User: The target is the YjbR protein from Alphaproteobacteria: MTGPLDTWDKAAAFALTLSDTAYGAGEKSGVIVTTNGRAFMFPGREAATSFVVTIDLDTIEMLKETEPETYWQSKHYQNWPGILIRYDSPDPERVRHVIEMGYEYTRAKKPVRKRKT

The starting minibinder is: MEERVKELAEKVKEELKKKYPDVHVFYYLSDAEEDGGEEVPKISVDATDVKTDEEFDRLYDEAEKIVKRLAKEAGLPVKESPHPIQETGVFEV

Modelled complex:
Amino acid sequence: MTGPLDTWDKAAAFALTLSDTAYGAGEKSGVIVTTNGRAFMFPGREAATSFVVTIDLDTIEMLKETEPETYWQSKHYQNWPGILIRYDSPDPERVRHVIEMGYEYTRAKKPVRKRKT
Amino acid sequence: MEERVKELAEKVKEELKKKYPDVHVFYYLSDAEEDGGEEVPKISVDATDVKTDEEFDRLYDEAEKIVKRLAKEAGLPVKESPHPIQETGVFEV
């Protein structure tokens, strides 16, 4: 099955059309996509199956309820703002919207402050 | 505090290697800015021979128990996180 966002490279390429985004190199995961110095997308552990978007917990629950065949969380992601998105989604336009939502969520975070000002 | 978090991460790695010889342990001060406040110390784990999310769930649960115990014994507010949400400032022990 092939589609416009059915690989990591395609999903990342879409994310990189958004302003102030870039590939980064995370110490743990190696490849990440960032905005404002924060990771918001990276490959899932089962990299052929899913990628991860960081996004708010309320949106995660809505996605899992309305389209559980695409949007899911492993147990270790419980109460953590990351959703796994399967590449075999039947609705790639919705996936684009979810990527955009994760982008906006991540950009809305305040800058990291040093401990002493 | 950072040196103490590093030492705690080293102990976590030592205990986890008994079951997961390829375990990697990372520590960092989290830049999660829910309230724009101070950085919170975190530990994250991985293992190259753990291929599925189900297997990783078990590693994560075991690591969480170890981190919680050692952090309490050391009086440190360290918690486990599934993945760093920052590009920099993440270190492997």

How does it sit?

Model: The binder's second helix lies against target K75 and H76, and its second strand meets target K28 and R45. A loop spanning binder P82 to E87 reaches across target W80, F42, A39 and G37. All structures and binding effects here are computed and would need confirming by experiment.

User: Take L to M at position 29, K to T at 79 and H to R at 83. Strand residue L29 grazes target R115; in the loop, K79 has no steady partner and H83 touches target K28, S29, F42 and W80. Gain or loss?

Model: A predicted gain, making this the working design. R83 keeps only target F42 and W80, while binder E87 gains a salt bridge to target K28. That rearrangement may help, but no replacement can be credited alone.

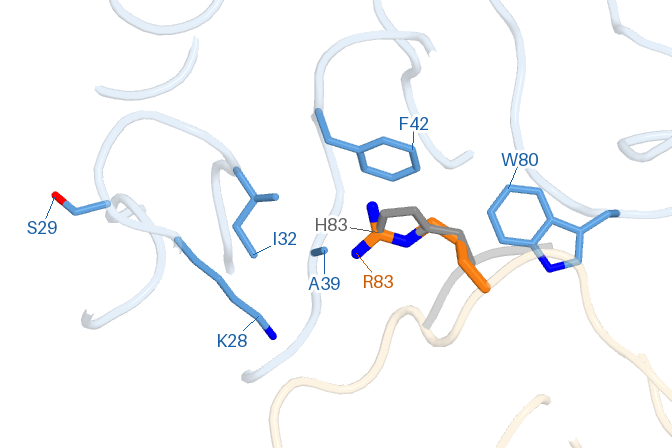
H to R at position 83 near target F42 and W80, with the old side chain gray, the new orange and target residues blue. In every panel, a dashed line is a polar contact in that particular model; the text follows the consensus of the predictions, so the two can differ.

User: Is E to Y at position 34, D to N at 57 and E to R at 87 good or bad news? E34 touches target P81, helical D57 hydrogen-bonds to target H76, and E87 pairs with target K28 beside R38.

Model: Bad news: predicted binding suffers greatly, with no reliable placement. Removing acids near a positive target surface may be responsible.

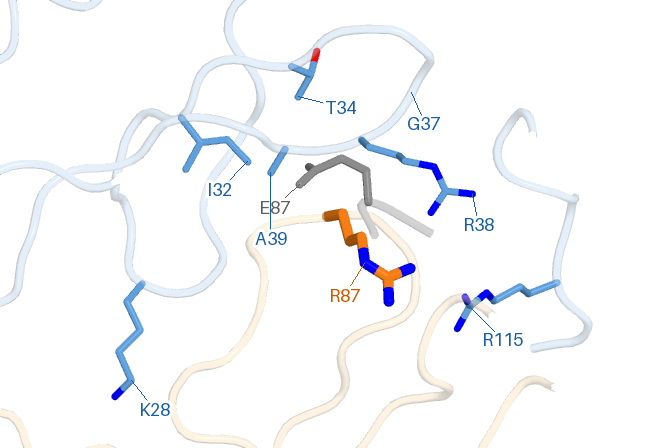
E to R at position 87 near target K28 and R38.

User: Up, down or flat after D to V at position 31, D to T at 53 and P to D at 82? D31 pairs with target R38, helical D53 meets target E46, S74 and H76, and P82 rests against target H76, Y77 and W80.

Model: Far down, in the prediction, and the pose is uncertain. One possible cost is putting a charge among the rings that proline fits against.

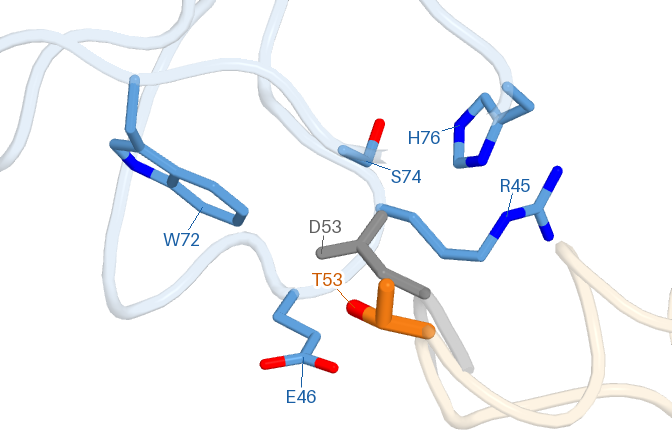
D to T at position 53, overlaid on the earlier pose near target E46 and H76.

User: Tell me whether E to D at position 33 and T to W at 52 affect binding. Both sit in loops, E33 grazing target K109 and T52 target R45 and E46.

Model: They seem to: predicted binding weakens sharply. D33 brushes target K109 and K110, W52 finds no steady partner, and binder D53 loses its hydrogen bond to target E46 and contact with S74 and H76. Bulky tryptophan may dislodge its neighbor.

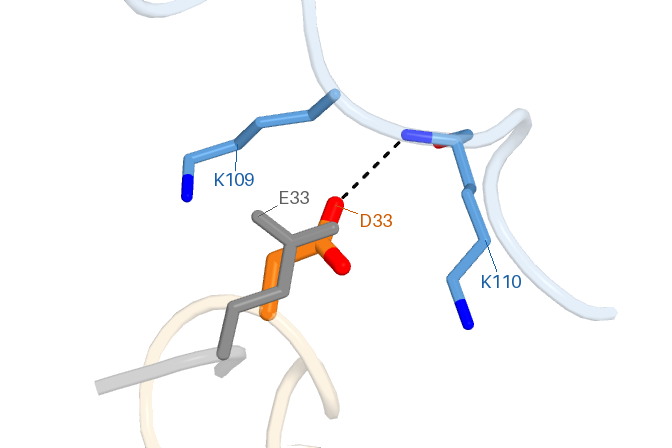
E to D at position 33 near target K109 and K110.

User: Would E to D at position 34, P to D at 82 and R to S at 83 help or hurt? E34 touches target P81, while P82 and R83 cover the aromatic patch around target W80.

Model: Hurt badly, by the prediction, leaving no dependable pose. Aspartate and serine probably cover those rings poorly.

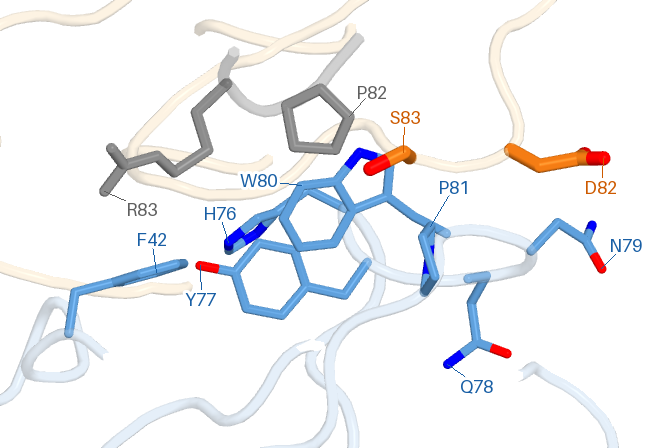
P to D at position 82 and R to S at 83, overlaid on the earlier pose near target Y77 and W80.

User: Gain or loss from R to I at position 83 and E to H at 87? R83 lies against target F42 and W80; E87 meets target K28, T34, G37 and R38.

Model: A large predicted loss. The binder shifts, I83 touches target F42 and Y77, and H87 only skims target I32. Losing the glutamate's contacts may unmoor the loop.

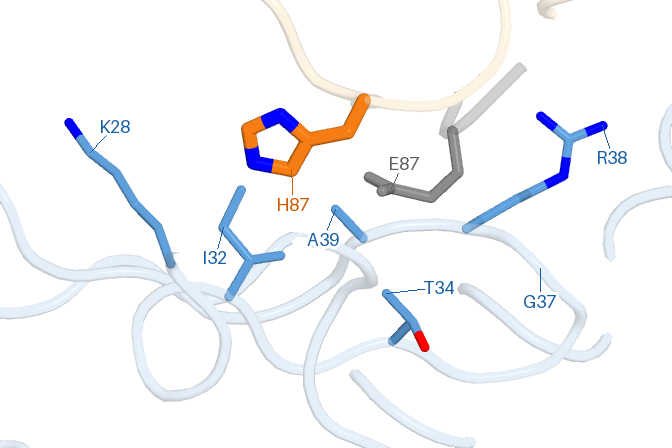
E to H at position 87 near target K28 and I32.

User: Is A to T at position 32 with I to V at 85 good or bad news? A32 grazes target K109; I85 touches target W80 and bonds backbone to backbone with target A39.

Model: Good news: predicted binding rises, and this mutant becomes the working design. Both loop positions keep their contacts, while binder E87 loses target K28 and R38, so the contacts don't explain the gain.

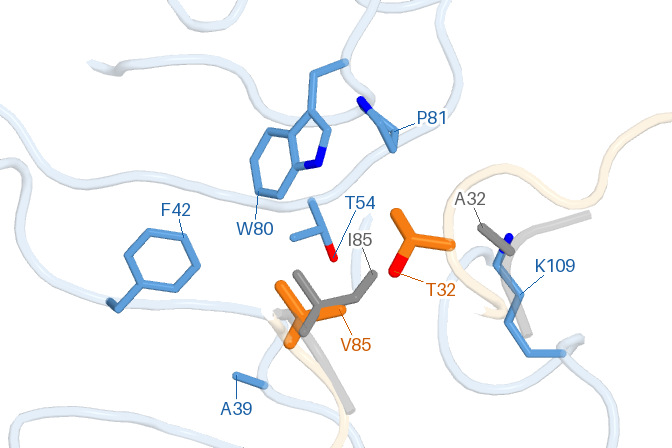
I to V at position 85 and A to T at 32, with target A39, W80 and K109.

User: Up, down or flat after D to V at position 31, G to D at 36 and F to H at 91? Of these loop residues, only D31 has a steady partner, target R38.

Model: About flat, as modelled, so none is kept. In a shifted pose, V31 meets target R38 and V112, D36 pairs with target K110, and H91 stays free. Binder V85 loses target A39 and W80, perhaps cancelling those gains.

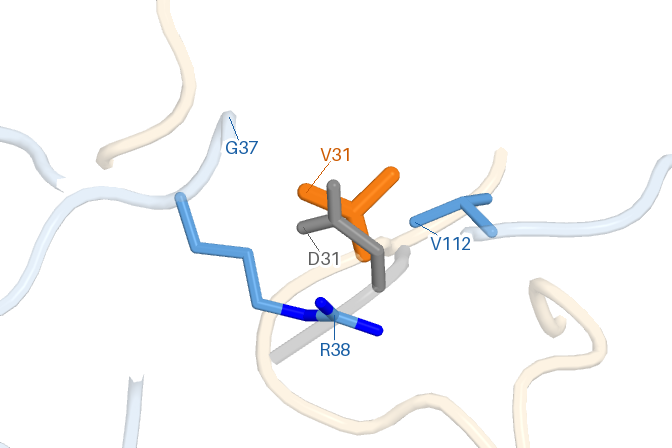
D to V at position 31 near target R38 and V112, with the old binder overlaid on the new pose.

User: Tell me whether D to T at position 31, S to T at 81 and R to K at 83 matter. D31 pairs with target R38, S81 hydrogen-bonds to target W80, and R83 touches target F42 and W80.

Model: They don't appear to change predicted binding, and the working design stays. T31 holds target R38 through a backbone hydrogen bond, T81 grazes target W80, and K83 keeps both aromatic contacts. Lysine's long, positive side chain plausibly stands in for arginine.

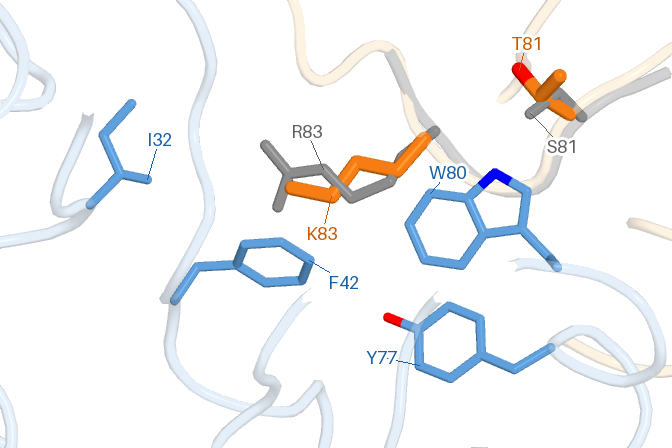
R to K at position 83 and S to T at 81 near target F42 and W80.

User: Would T to I at position 32 and E to W at 87 help or hurt? T32 brushes target K109; E87 now touches target T34 and hydrogen-bonds to the target backbone at A25 and G37.

Model: Hurt: predicted binding falls steeply, with no trustworthy pose. Tryptophan may be too bulky here, and it cannot accept hydrogen bonds as glutamate does.

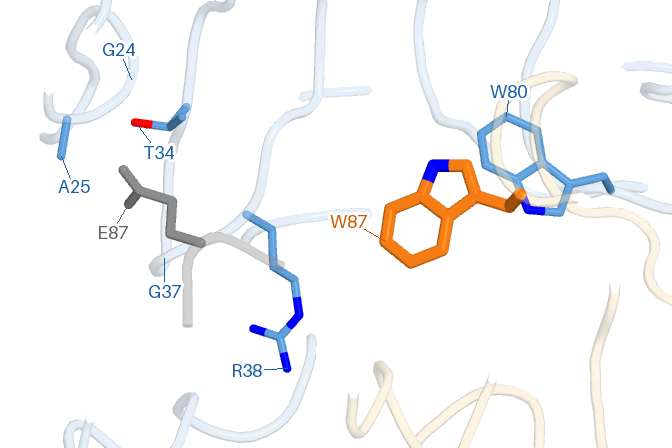
E to W at position 87, overlaid on the earlier pose near target A25 and T34.

User: Gain or loss from R to Y at position 83 and T to V at 88? R83 covers target F42 and W80, and loop residue T88 skims target V112 and R113.

Model: A large predicted loss, without a settled pose. A rigid ring may fit this patch less well than a flexible chain, though V88 could contribute.

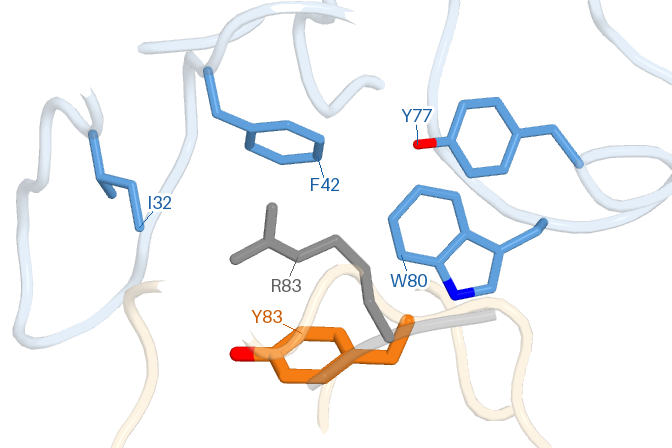
R to Y at position 83, overlaid on the earlier pose near target F42 and W80.

User: Is D to E at position 57, P to K at 82 and V to A at 85 good or bad news? D57 and P82 both meet target H76, and V85 meets target A39 and W80.

Model: Bad news: predicted binding suffers heavily, and placement is uncertain. A longer acid could misalign hydrogen bonds, while losing proline and valine could loosen the loop.

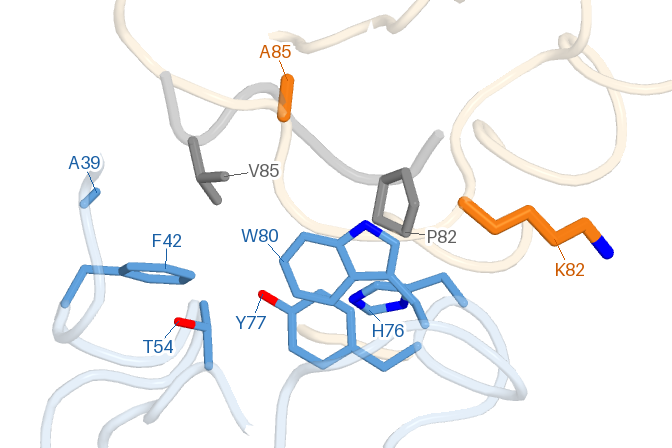
V to A at position 85 and P to K at 82, overlaid on the earlier pose near target Y77 and W80.

User: Up, down or flat after F to L at position 56 and E to M at 87? Helical F56 leans on target R45 and H76; E87 bonds to target A25 and G37.

Model: Far down, as computed, with no clear docking. Leucine offers less flat surface and methionine lacks the carboxylate; either could matter.

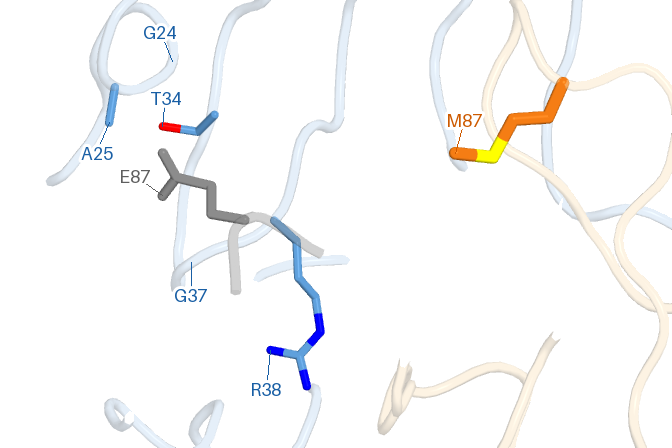
E to M at position 87, overlaid on the earlier pose near target A25 and G37.

User: Tell me whether K to N at position 51, D to A at 61 and Q to R at 86 affect binding. K51 grazes target R45 and E46, helical D61 pairs with target K75, and Q86 skims target G37 and R38.

Model: They seem to: predicted binding weakens greatly, and no reliable pose emerges. Alanine cannot form the salt bridge, and R86 might repel target R38.

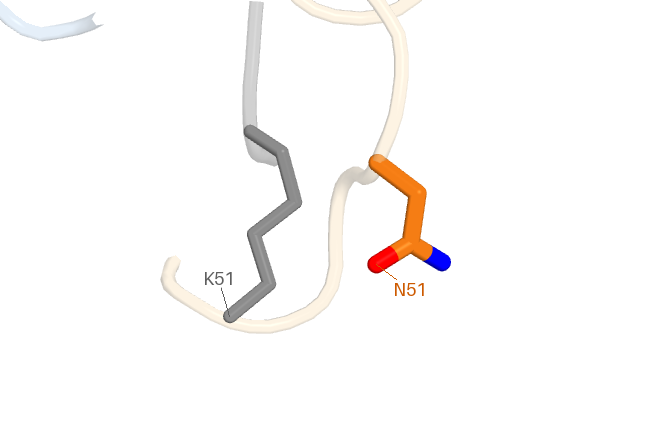
K to N at position 51, overlaid on the earlier pose, with no target residue close enough to draw.

User: Would E to G at position 34 and D to L at 57 help or hurt? E34 brushes target K109 and K110; D57 touches target K75 and hydrogen-bonds to target H76.

Model: Hurt severely, in the prediction. The binder shifts, G34 has no steady partner, and L57 meets target E46 instead. Leucine's side chain cannot hydrogen-bond, which probably lets the helix slip.

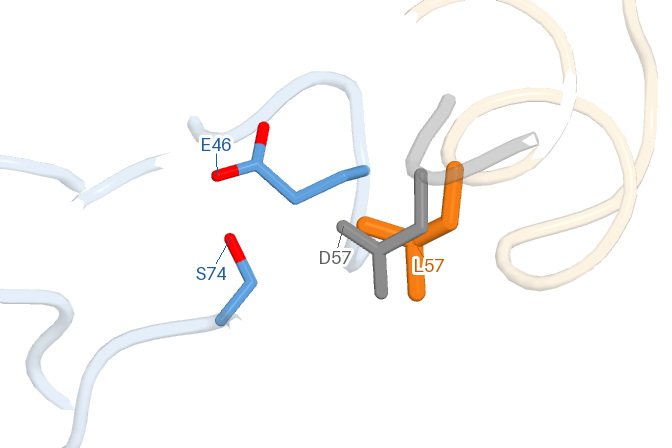
D to L at position 57 near target E46 and S74, with the old binder overlaid on the new pose.

User: Gain or loss from S to V at position 81 and R to E at 83? S81 hydrogen-bonds to target W80, and R83 rests on target F42 and W80.

Model: A large predicted loss. V81 loses contact, although E83 keeps both rings and adds a hydrogen bond to target Y77. The missing serine bond or the reversed charge may outweigh that addition.

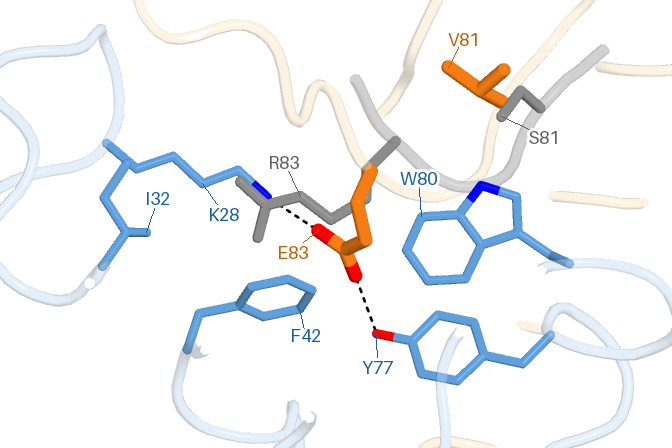
R to E at position 83 and S to V at 81 near target Y77 and W80.

User: Is E to R at position 38 with Y to F at 60 good or bad news? Loop residue E38 grazes target K110, and helical Y60 lies against target H76.

Model: Neutral news, as predicted, so neither is kept. Binder R38 has no steady partner, and F60 still meets target H76, suggesting the hydroxyl is dispensable.

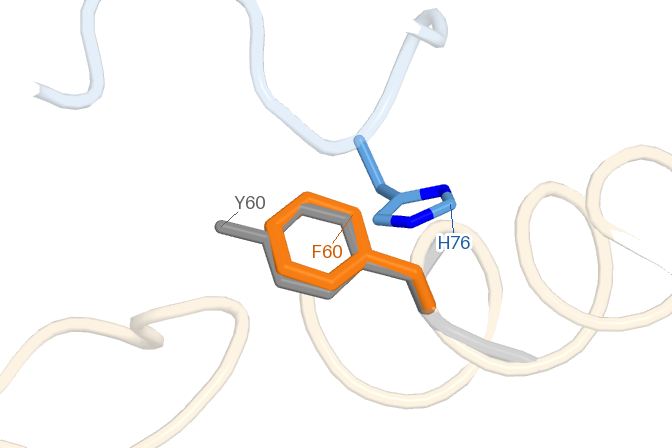
Y to F at position 60 beside target H76.

User: Up, down or flat after E to D at position 34 and E to S at 87? E34 skims target K109 and K110; E87 holds target A25, T34 and G37.

Model: Far down, as modelled, with the pose unresolved. Serine may be too short to reproduce the glutamate's contacts, though D34 may share the cost.

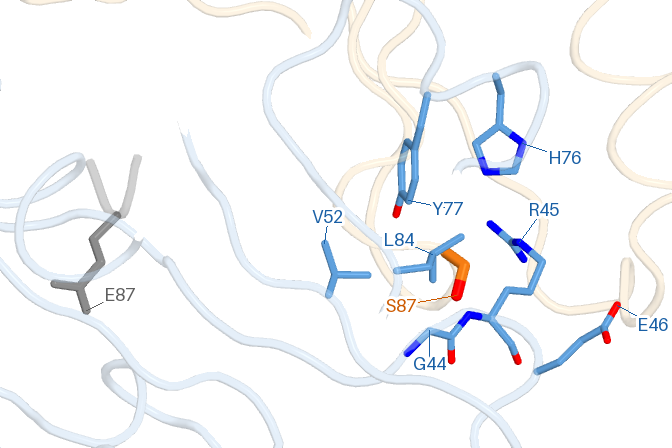
E to S at position 87, overlaid on the earlier pose, with target R45, H76 and Y77.

User: Tell me whether E to D at position 33 and F to T at 91 affect binding. Neither loop residue has a steady target contact.

Model: They seem to: predicted binding weakens. Yet D33 gains a hydrogen bond to target Y105 and a salt bridge to target K109, and T91 grazes target T117. These contacts don't account for the decline.

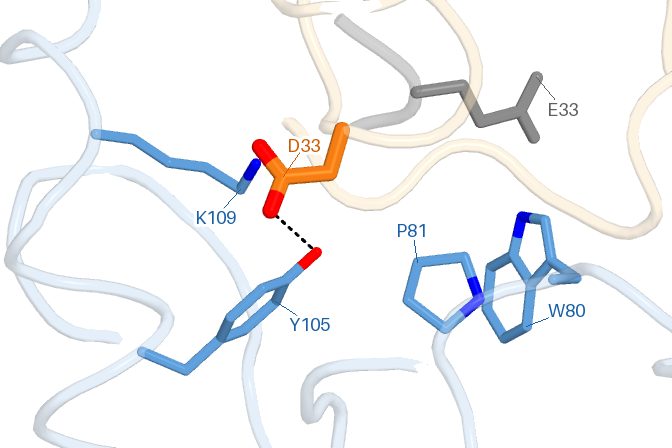
E to D at position 33 near target Y105 and K109.

User: Which design comes out best, and what does this target want?

Model: The best predicted binder carries L to M at position 29, A to T at 32, K to T at 79, H to R at 83 and I to V at 85: MEERVKELAEKVKEELKKKYPDVHVFYYMSDTEEDGGEEVPKISVDATDVKTDEEFDRLYDEAEKIVKRLAKEAGLPVTESPRPVQETGVFEV

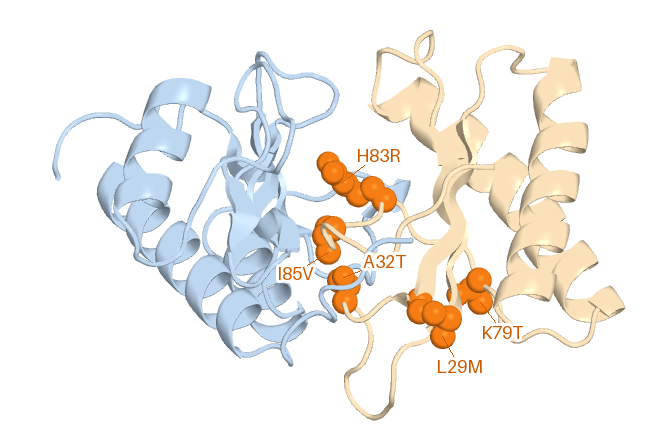
The final complex, with the target pale blue, the binder pale orange and side chains that differ from the start as orange spheres.

Its interface is confidently modelled, but every mutant combines replacements, so preferences at single positions are inferences. On the binder's helix, the predictions favor aspartates at 53, 57 and 61 along target S74 to H76, with aromatic rings at 56 and 60 against target H76. Binder D31 and D46 pair with target R38 and R45, though D31 appears replaceable.

In the binder's loop, they favor a small hydroxyl side chain at 81, proline at 82, arginine or lysine at 83 and valine at 85 around target W80, plus glutamate at 87 against target A25, T34 and G37. They argue against charge at 82, replacing D57 or E87, and bulk at 52, and extra contacts at the edge bring no assured gain in predicted binding.